Scientist: The target is a very short patch repair endonuclease from the Terrabacteria group, possibly just one domain of it. Target sequence: MQAVKSRDTAPEKAIRSLLFKKGFRYRIDCRPIEELNRRADILFKSAKIAIFIDGCFWHGCPIHGSQAKSNAAFWMEKIKHNQERDLDTNMKLAQAGWTVIRIWEHEEPEKAVERIIEIFERRKPNP
The binder is a nanobody. Starting design: QVQLQESGGGLVQAGGSLRLSCAASGNISSIYIAGWYRQAPGKERELVASIFSNGRTNYADSVKGRFTISRDNAKNTVYLQMNSLKPEDTAVYYCAAGLELRSGGITIFPGAFRYWGQGTQVTVSS

The predicted pose of the binder on its target:
């Protein structure tokens, strides 16, 4: 089986479709800020909202959960590295005035979209 | 919604100390980033200190070694310990925060300093 892609997954497509249907327009797979080599799955540039849809990584029960424990150390190190990178991304974007929304891949797309819209509508200029 | 309440300001002699507190209330999960800003009359608001949920801190050069920012996650409260105060530290001090908000499998990290308190006056007399 091919490695799980970090973007354009079925849950990601569902969220994008619902947003589009509700009249929202966005960019995909774009850097929120040039100096950070990180790409958001969905980006509202003028609103400064960056959305990341996180795969099974965050729950630790991926398809690989049925594998023998022989890969446990390798897998845990990869997860830890990704968690540290995600935290660093969240912090750097927040410092640059961006709102970051992280959504587990297993989250219901309609609930995710409802929350995204709520955040979008509550946005206001910084003091 | 989220509200920030500062306390601990007042009048103090040069060389003295004050401790500012900022309590967050409302429907929140935790403080993701917090900071203290200050604004003296006729000047722009400036960042004094900030702290992230992982304990990482930053300070303005003018306060390094004199001020310490800290947090109590259980109380959703951020503190600024101000020692060796100078007349130049006279300003209105504002608490600002970005609050991590969780709802099921969705986590929101608001842009830094989207929430602001009303400010507390600190006056340092010579």
């Amino acid at each position: 089986m091919q490695a799980v892609k970090s973007r354009d997954t079925a849950p990601e497509k569902a969220i994008r479709s619902l947003l589009f249907k509700k009249g929202f327009r966005y960019r995909i797979d774009c850097r929120p800020i040039e100096e950070l080599n990180r790409r958001a799955d969905i980006l509202f540039k003028s609103a400064k909202i960056a959305i990341f849809i996180d795969g099974c990584f965050w729950h630790g029960c991926p398809i690989h959960g049925s594998q023998a424990k022989s890969n446990a150390a390798f897998w845990m190190e990869k997860i830890k590295h990704n968690q540290e990178r995600d935290l660093d991304t969240n912090m750097k974007l927040a410092q640059a005035g961006w709102t970051v929304i992280r959504i587990w891949e297993h989250e219901e797309p309609e609930k995710a979209v409802e929350r995204i819209i709520e955040i979008f509508e509550r946005r206001k200029p910084n003091p | 919604q989220v509200q920030l309440q500062e306390s601990g300001g007042g009048l103090v002699q040069a060389g003295g100390s004050l401790r500012l507190s900022c309590a967050a209330s409302g429907n929140i999960s935790s403080i993701y980033i917090a900071g203290w800003y200050r604004q003296a009359p006729g000047k722009e608001r400036e960042l004094v200190a900030s702290i992230f949920s992982n304990g990482r801190t930053n300070y303005a050069d003018s306060v390094k070694g004199r001020f310490t920012i800290s947090r109590d996650n259980a109380k959703n409260t951020v503190y600024l310990q101000m020692n060796s105060l100078k007349p130049e530290d006279t300003a209105v001090y504002y608490c600002a925060a970005g609050l991590e908000l969780r709802s099921g499998g969705i986590t929101i990290f608001p842009g830094a300093f989207r929430y602001w308190g009303q400010g507390t006056q600190v006056t340092v007399s010579s």
Where does it sit, and what kind of evidence is this?

Colleague: Every structure and outcome here is a computed prediction; no assay stands behind any of it. Numbering simply runs along each chain, not by an antibody scheme. The binder's CDR3 lies along the target strand T99 to W104, where G105, T107, F109 and G111 share backbone hydrogen bonds with target W104, R102, V100 and W98. Between them, binder I106 and I108 cover target I101, I103, A112, R115 and I119, while F109 packs on N90, V100 and R102. Y32 in CDR1 and F52 in CDR2 reach another target helix, around M91, A94 and Q95.

Scientist: The first mutant is S103D+G111P+F113D, all in CDR3. What do those residues do beforehand, and what changes?

Colleague: S103 only grazes target R115, F113 has no steady contact, and the backbone of G111 hydrogen-bonds to W98 and T99. The mutant is predicted to boost binding and becomes the current lead. D103 forms a salt bridge with K111 and R115, P111 packs on G97, W98 and T99 in place of the hydrogen bonds, and D113 still touches nothing steadily. Opposite charges probably help at 103, but with three swaps at once, none can claim the credit.

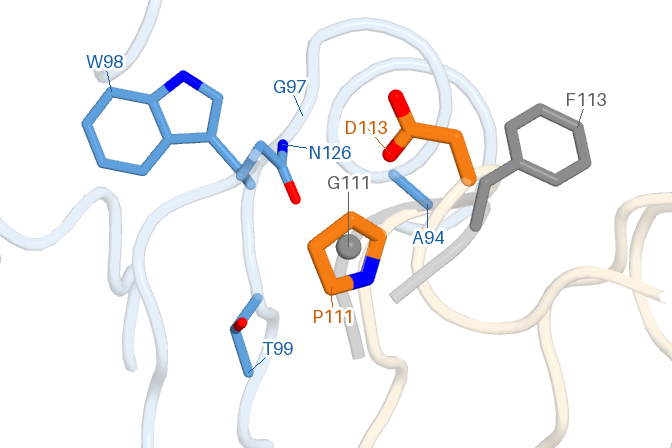
G111P and F113D near target residues A94, G97, W98, T99 and N126, with old side chains gray, new ones orange and the target blue. Only one of the repeated predictions is pictured each time, with dashes for its possible hydrogen bonds; only those that persist from model to model count as bonds in the text.

Scientist: Next is a single swap, A112I. What does A112 hold on to?

Colleague: It shares a backbone hydrogen bond with target A94 and packs on Q95. The mutant scores far below the current lead, which stays. The model can't settle on a binding position, so there are no new contacts to read. The bulkier side chain may not fit in this version of the binder.

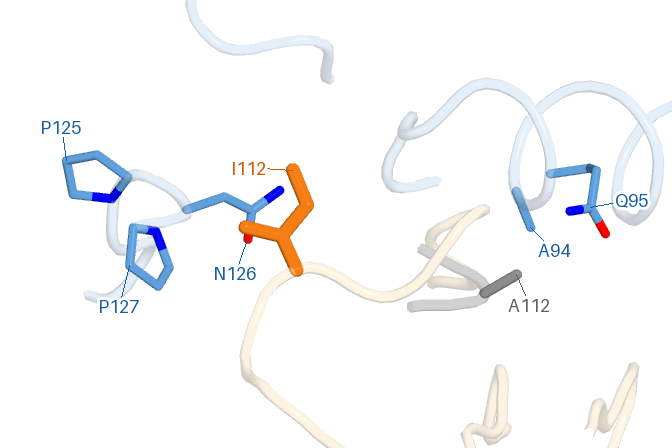
A112I laid onto the earlier design's pose, with target residues A94, Q95, P125, N126 and P127.

Scientist: And S53D+I108L+F109I?

Colleague: S53, in CDR2, brushes target L87 and M91. I108 packs on R115 and I119, and F109 on N90, V100 and R102, with a backbone hydrogen bond to V100. This mutant is expected to be a much weaker binder, so the lead is unchanged. Again the predicted placement is unreliable. Losing the aromatic ring at 109 may contribute, though the three swaps can't be separated.

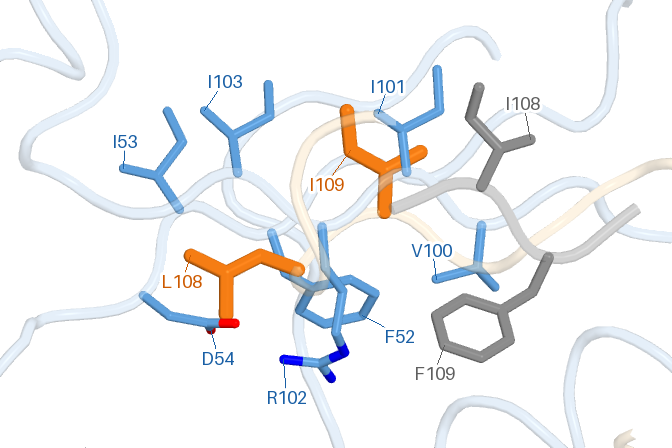
I108L and F109I laid onto the earlier design's pose, with nearby target residues including V100, I101, R102 and I103.

Scientist: Now S53W+I106L+P110I. Here a large ring replaces S53.

Colleague: Before the swaps, S53 brushes L87 and M91, I106 packs on I103, E107, K111, A112 and R115, and P110 skims A94, W98 and T99. The mutant scores below the current lead, which remains. W53 does pack on L87 and M91, L106 covers I101, I103, A112 and R115, and I110 skims T99. However, G105 loses its backbone hydrogen bonds to W104 and E107, and A112 loses its own to A94. Those losses probably outweigh the added packing, whichever swap causes them.

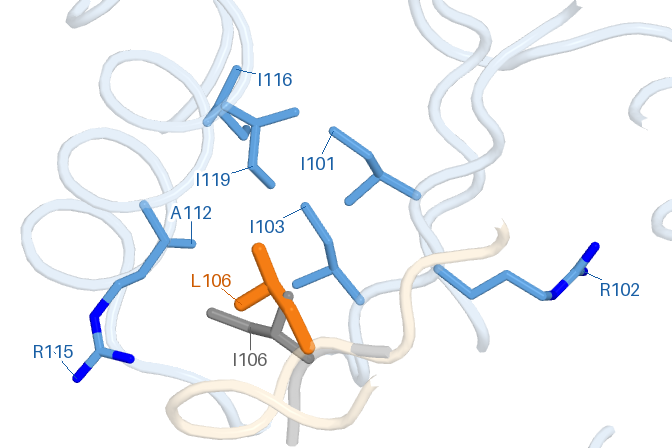
I106L beside target residues I101, R102, I103, A112, R115, I116 and I119.

Scientist: What about I108R+P110G+P111N?

Colleague: I108 packs on R115 and I119, P110 skims A94, W98 and T99, and P111 packs on G97, W98 and T99. Binding is predicted to diminish sharply, and the lead stands. No trustworthy pose emerges. Arginine would bring positive charge towards target R115, a plausible problem, but the other two swaps may matter as well.

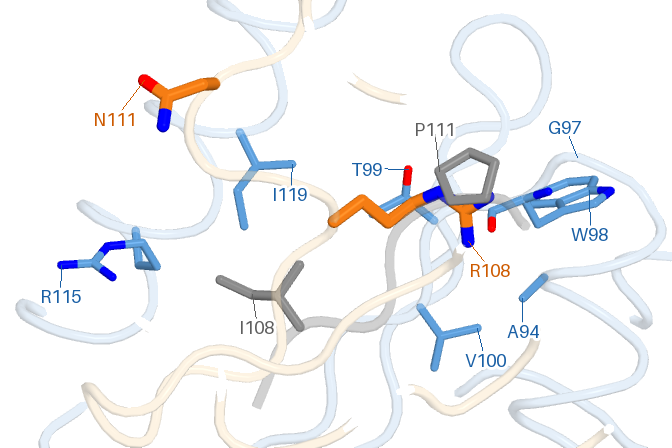
I108R and P111N laid onto the earlier design's pose, with target residues A94, G97, W98, T99, V100, R115 and I119.

Scientist: D103H comes alone, so it tests the residue that bridges to K111 and R115. How does it do?

Colleague: It is expected to be a far weaker binder, and the lead keeps D103. H103 finds no steady contact, and F109 lets go of R102. Histidine gives up the negative charge and can turn positive itself, which probably sits badly near two positive target residues.

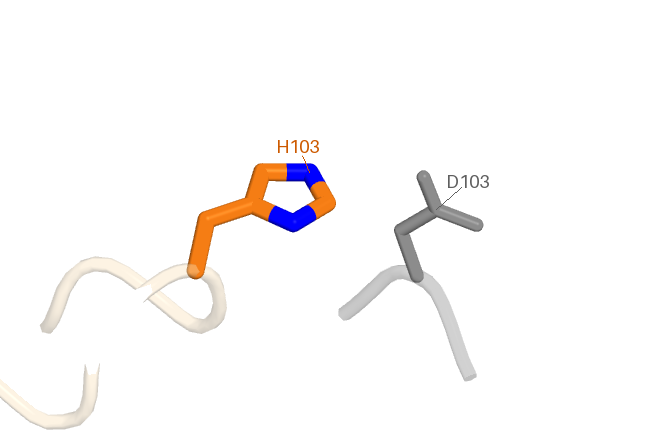
D103H, with the old binder laid onto the new pose; no target residue is close enough to be drawn.

Scientist: D103E keeps the charge. It arrives with two more swaps, as N54K+D103E+G104V.

Colleague: N54 brushes target M91, D103 holds its salt bridge, and G104 brushes E107 and K111. The mutant scores far below the current lead, so nothing carries forward. None of the three new residues makes a steady contact, and Y32, I33 and F109 lose their packing on A94, Q95 and V100. Glutamate's extra length may misplace the charge, but N54K and G104V cloud that reading.

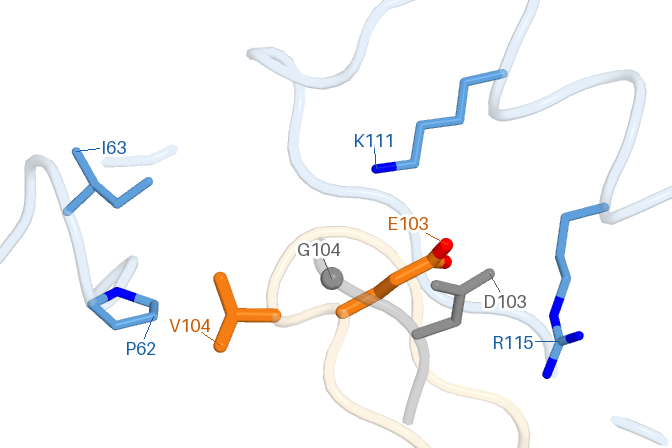
D103E and G104V near target residues P62, I63, K111 and R115.

Scientist: Then Y32R+F109V+P111A, which touches CDR1 as well as CDR3?

Colleague: Y32 packs on M91 and A94, F109 on N90, V100 and R102, and P111 on G97, W98 and T99. Binding is predicted to diminish greatly; the lead holds. The whole pose shifts. R32 has no steady contact, V109 keeps N90 and the backbone hydrogen bond to V100, and A111 keeps G97 and W98. A charged side chain probably suits the greasy M91 and A94 poorly, though the shift can't be pinned on one swap.

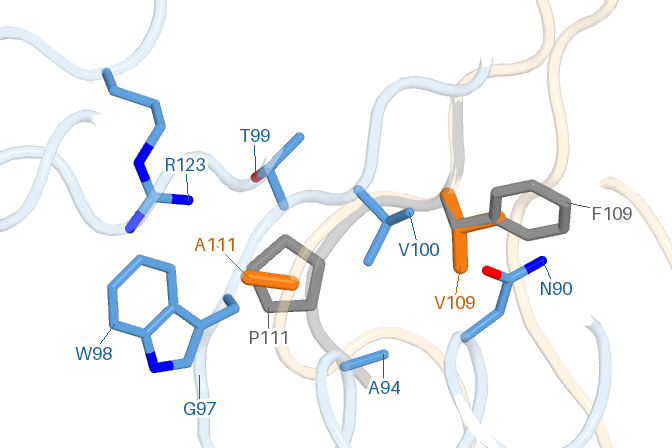
F109V and P111A near target residues N90, A94, G97, W98, T99, V100 and R123.

Scientist: Next, Y32F+D103S+P111Q. This one removes the acid at 103 altogether.

Colleague: So the salt bridge to K111 and R115 is at stake, along with Y32's packing on M91 and A94 and P111's on G97, W98 and T99. The mutant scores above the current lead and replaces it. F32 packs on N90, M91 and A94. S103 touches nothing steadily. Q111 packs on G97 and W98, regains a backbone hydrogen bond with W98, and hydrogen-bonds to T99 and the backbone of R123. Glutamine's polar side chain is a likely help, but the swaps came together. Evidently the salt bridge isn't indispensable.

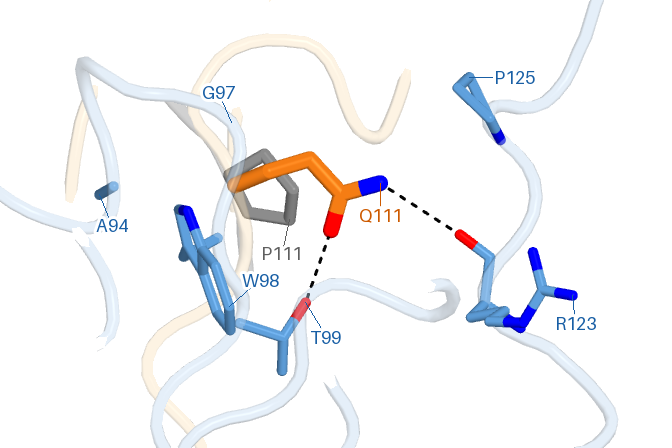
P111Q near target residues A94, G97, W98, T99, R123 and P125.

Scientist: F32I trades one greasy side chain for another. Does N90, M91 and A94 care?

Colleague: Very much, it seems: the mutant is expected to be a far weaker binder, and F32 stays. The model offers no firm pose. Since both side chains are greasy, the aromatic ring itself probably matters.

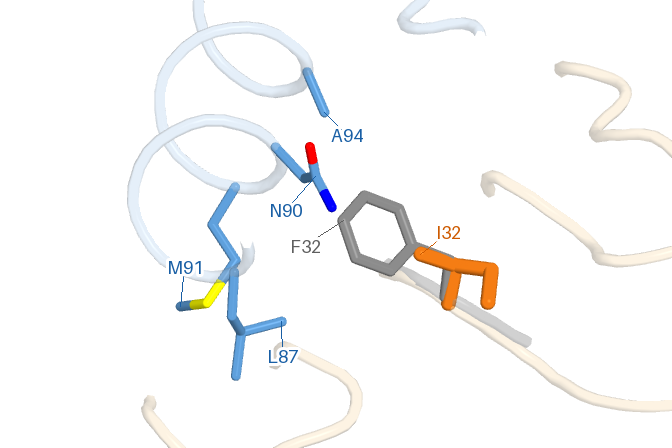
F32I laid onto the earlier design's pose, with target residues L87, N90, M91 and A94.

Scientist: And I106V+F109R+R114K?

Colleague: I106 packs on I103, E107, A112 and R115, and F109 on N90, V100 and R102. R114's side chain hydrogen-bonds to the backbone of R122 and K124. The mutant falls far below the current lead, which is kept, and its placement is too uncertain to interpret. Arginine at 109 would put positive charge near target R102, one plausible fault among three swaps.

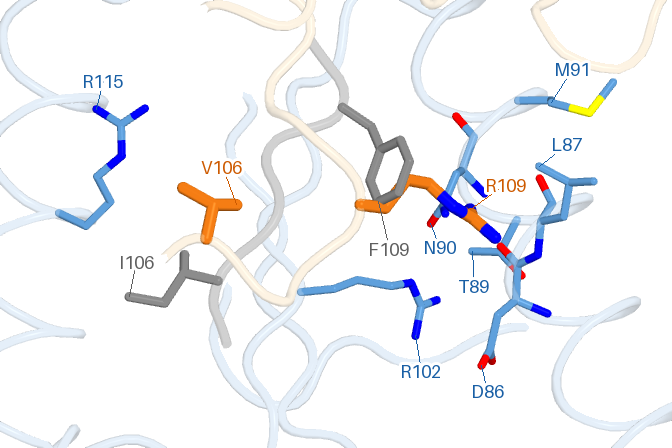
I106V and F109R laid onto the earlier design's pose, with nearby target residues including N90, M91, R102 and R115.

Scientist: G105W puts a big ring where there was no side chain. G105 works through its backbone, doesn't it?

Colleague: Yes, with hydrogen bonds to W104 and E107. Predicted binding is essentially unchanged, so the lead stays as it is. W105 keeps both bonds and adds packing on P62, I63, W104, H106 and E107. The contacts don't explain why this extra surface brings no gain.

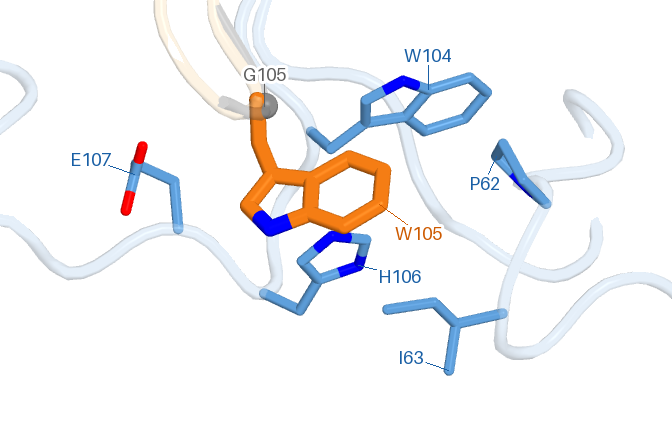
G105W near target residues P62, I63, W104, H106 and E107.

Scientist: What of F32V+G104L+Y115W?

Colleague: F32 packs on N90, M91 and A94, G104 brushes E107, and Y115 packs on N126. This mutant is predicted to diminish binding severely, and the lead survives. There is no dependable pose. Position 32 loses its ring again, a likely cause, though not an isolated one.

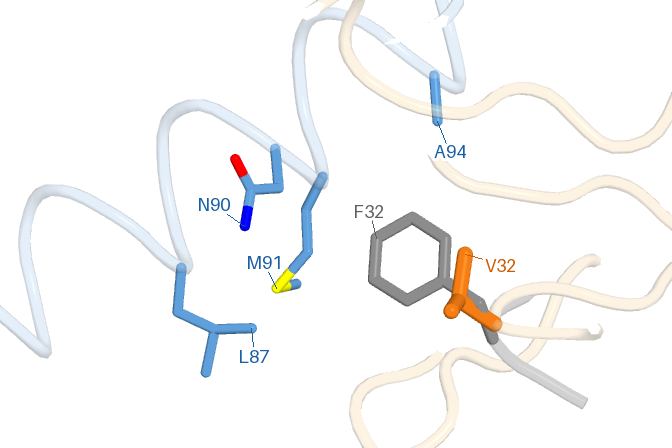
F32V laid onto the earlier design's pose, with target residues L87, N90, M91 and A94.

Scientist: F32N+F52I+N54M changes three residues facing the M91 helix. Which way does it go?

Colleague: F32 packs on N90, M91 and A94, F52 on M91, and N54 on L87 and M91. The mutant scores far below the current lead, so all three stay. The model loses confidence in the pose. Two aromatic rings vanish from around M91, which probably hurts, but the shares can't be divided.

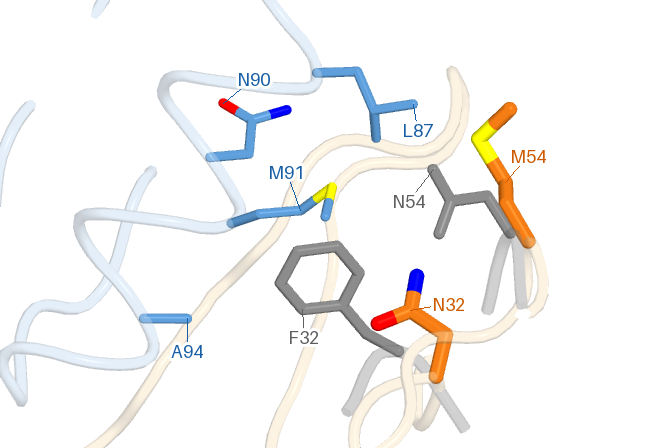
F32N and N54M laid onto the earlier design's pose, with target residues L87, N90, M91 and A94.

Scientist: P110L is a single swap at a residue that merely skims A94, W98 and T99.

Colleague: It is expected to be a stronger binder, and it becomes the current lead. L110 skims the same three residues. I33 now packs on Q95, while N54 loses L87 and Q111 loses its backbone hydrogen bond with W98. These contacts don't account for the gain.

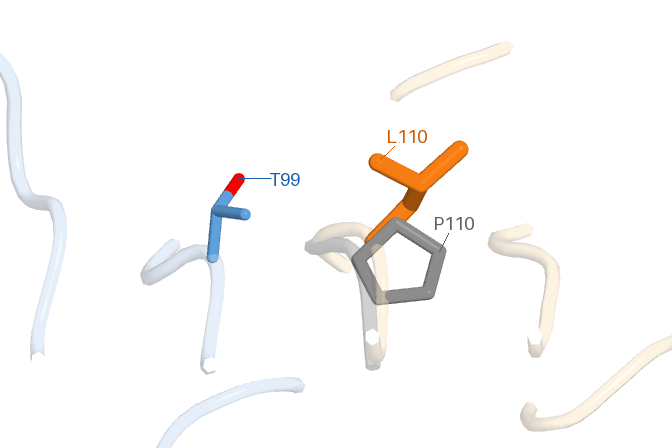
P110L near target residue T99.

Scientist: A112I returns, now beside F32, L110 and Q111. A112 still pairs with the backbone of A94. Same result as before?

Colleague: No. It scores level with the current lead, which stays, whereas earlier the same swap fell far short. I112 keeps the bond to A94 and packs on Q95, and N58 hydrogen-bonds to Q95. The surrounding residues probably decide whether the larger side chain fits.

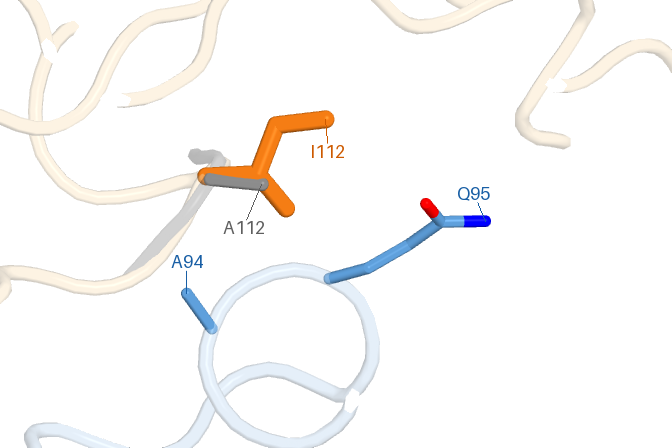
A112I near target residues A94 and Q95.

Scientist: Last, F32G, which removes the side chain that packs on N90, M91 and A94.

Colleague: Binding is predicted to diminish drastically, and the lead keeps F32. The pose can't be trusted. Glycine has no side chain to cover that patch, a likely reason.

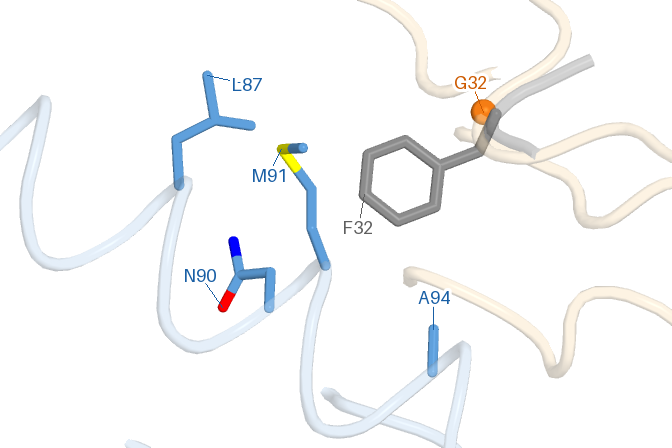
F32G near target residues L87, N90, M91 and A94.

Scientist: Which design finishes on top?

Colleague: The P110L mutant, predicted to bind far better than the start. It carries Y32F, P110L, G111Q and F113D, with position 103 back to serine. Final design: QVQLQESGGGLVQAGGSLRLSCAASGNISSIFIAGWYRQAPGKERELVASIFSNGRTNYADSVKGRFTISRDNAKNTVYLQMNSLKPEDTAVYYCAAGLELRSGGITIFLQADRYWGQGTQVTVSS

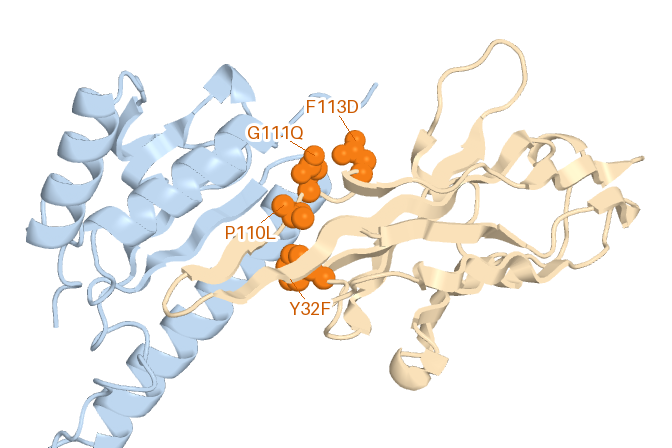
The whole final complex, target pale blue and binder pale orange, with side chains that differ from the start as orange spheres.

Scientist: So what does this target want from a binder?

Colleague: The predictions favor an aromatic side chain at 32, against N90, M91 and A94. Tyrosine and phenylalanine both serve; isoleucine and glycine fail alone, and valine, asparagine and arginine fail in company. They also favor a CDR3 that keeps its backbone hydrogen bonds along the strand, through G105, T107 and F109, plus A112 to A94.

At 106 and 108, keep isoleucine against I101, I103, A112, R115 and I119. At 109, keep phenylalanine. Every replacement at these three came in a losing mutant, but always with other swaps, so that advice is less certain. Glutamine suits 111, where it can pack on W98 and hydrogen-bond to T99, and leucine beats proline at 110 for reasons the contacts don't show.

Near K111 and R115, avoid histidine at 103; aspartate and serine both appear in leads. Be wary of arginine at 108 or 109, close to the target's own arginines. And don't count on bulk alone: tryptophan at 105 adds contacts without any predicted gain, and isoleucine at 112 depends on its neighbors.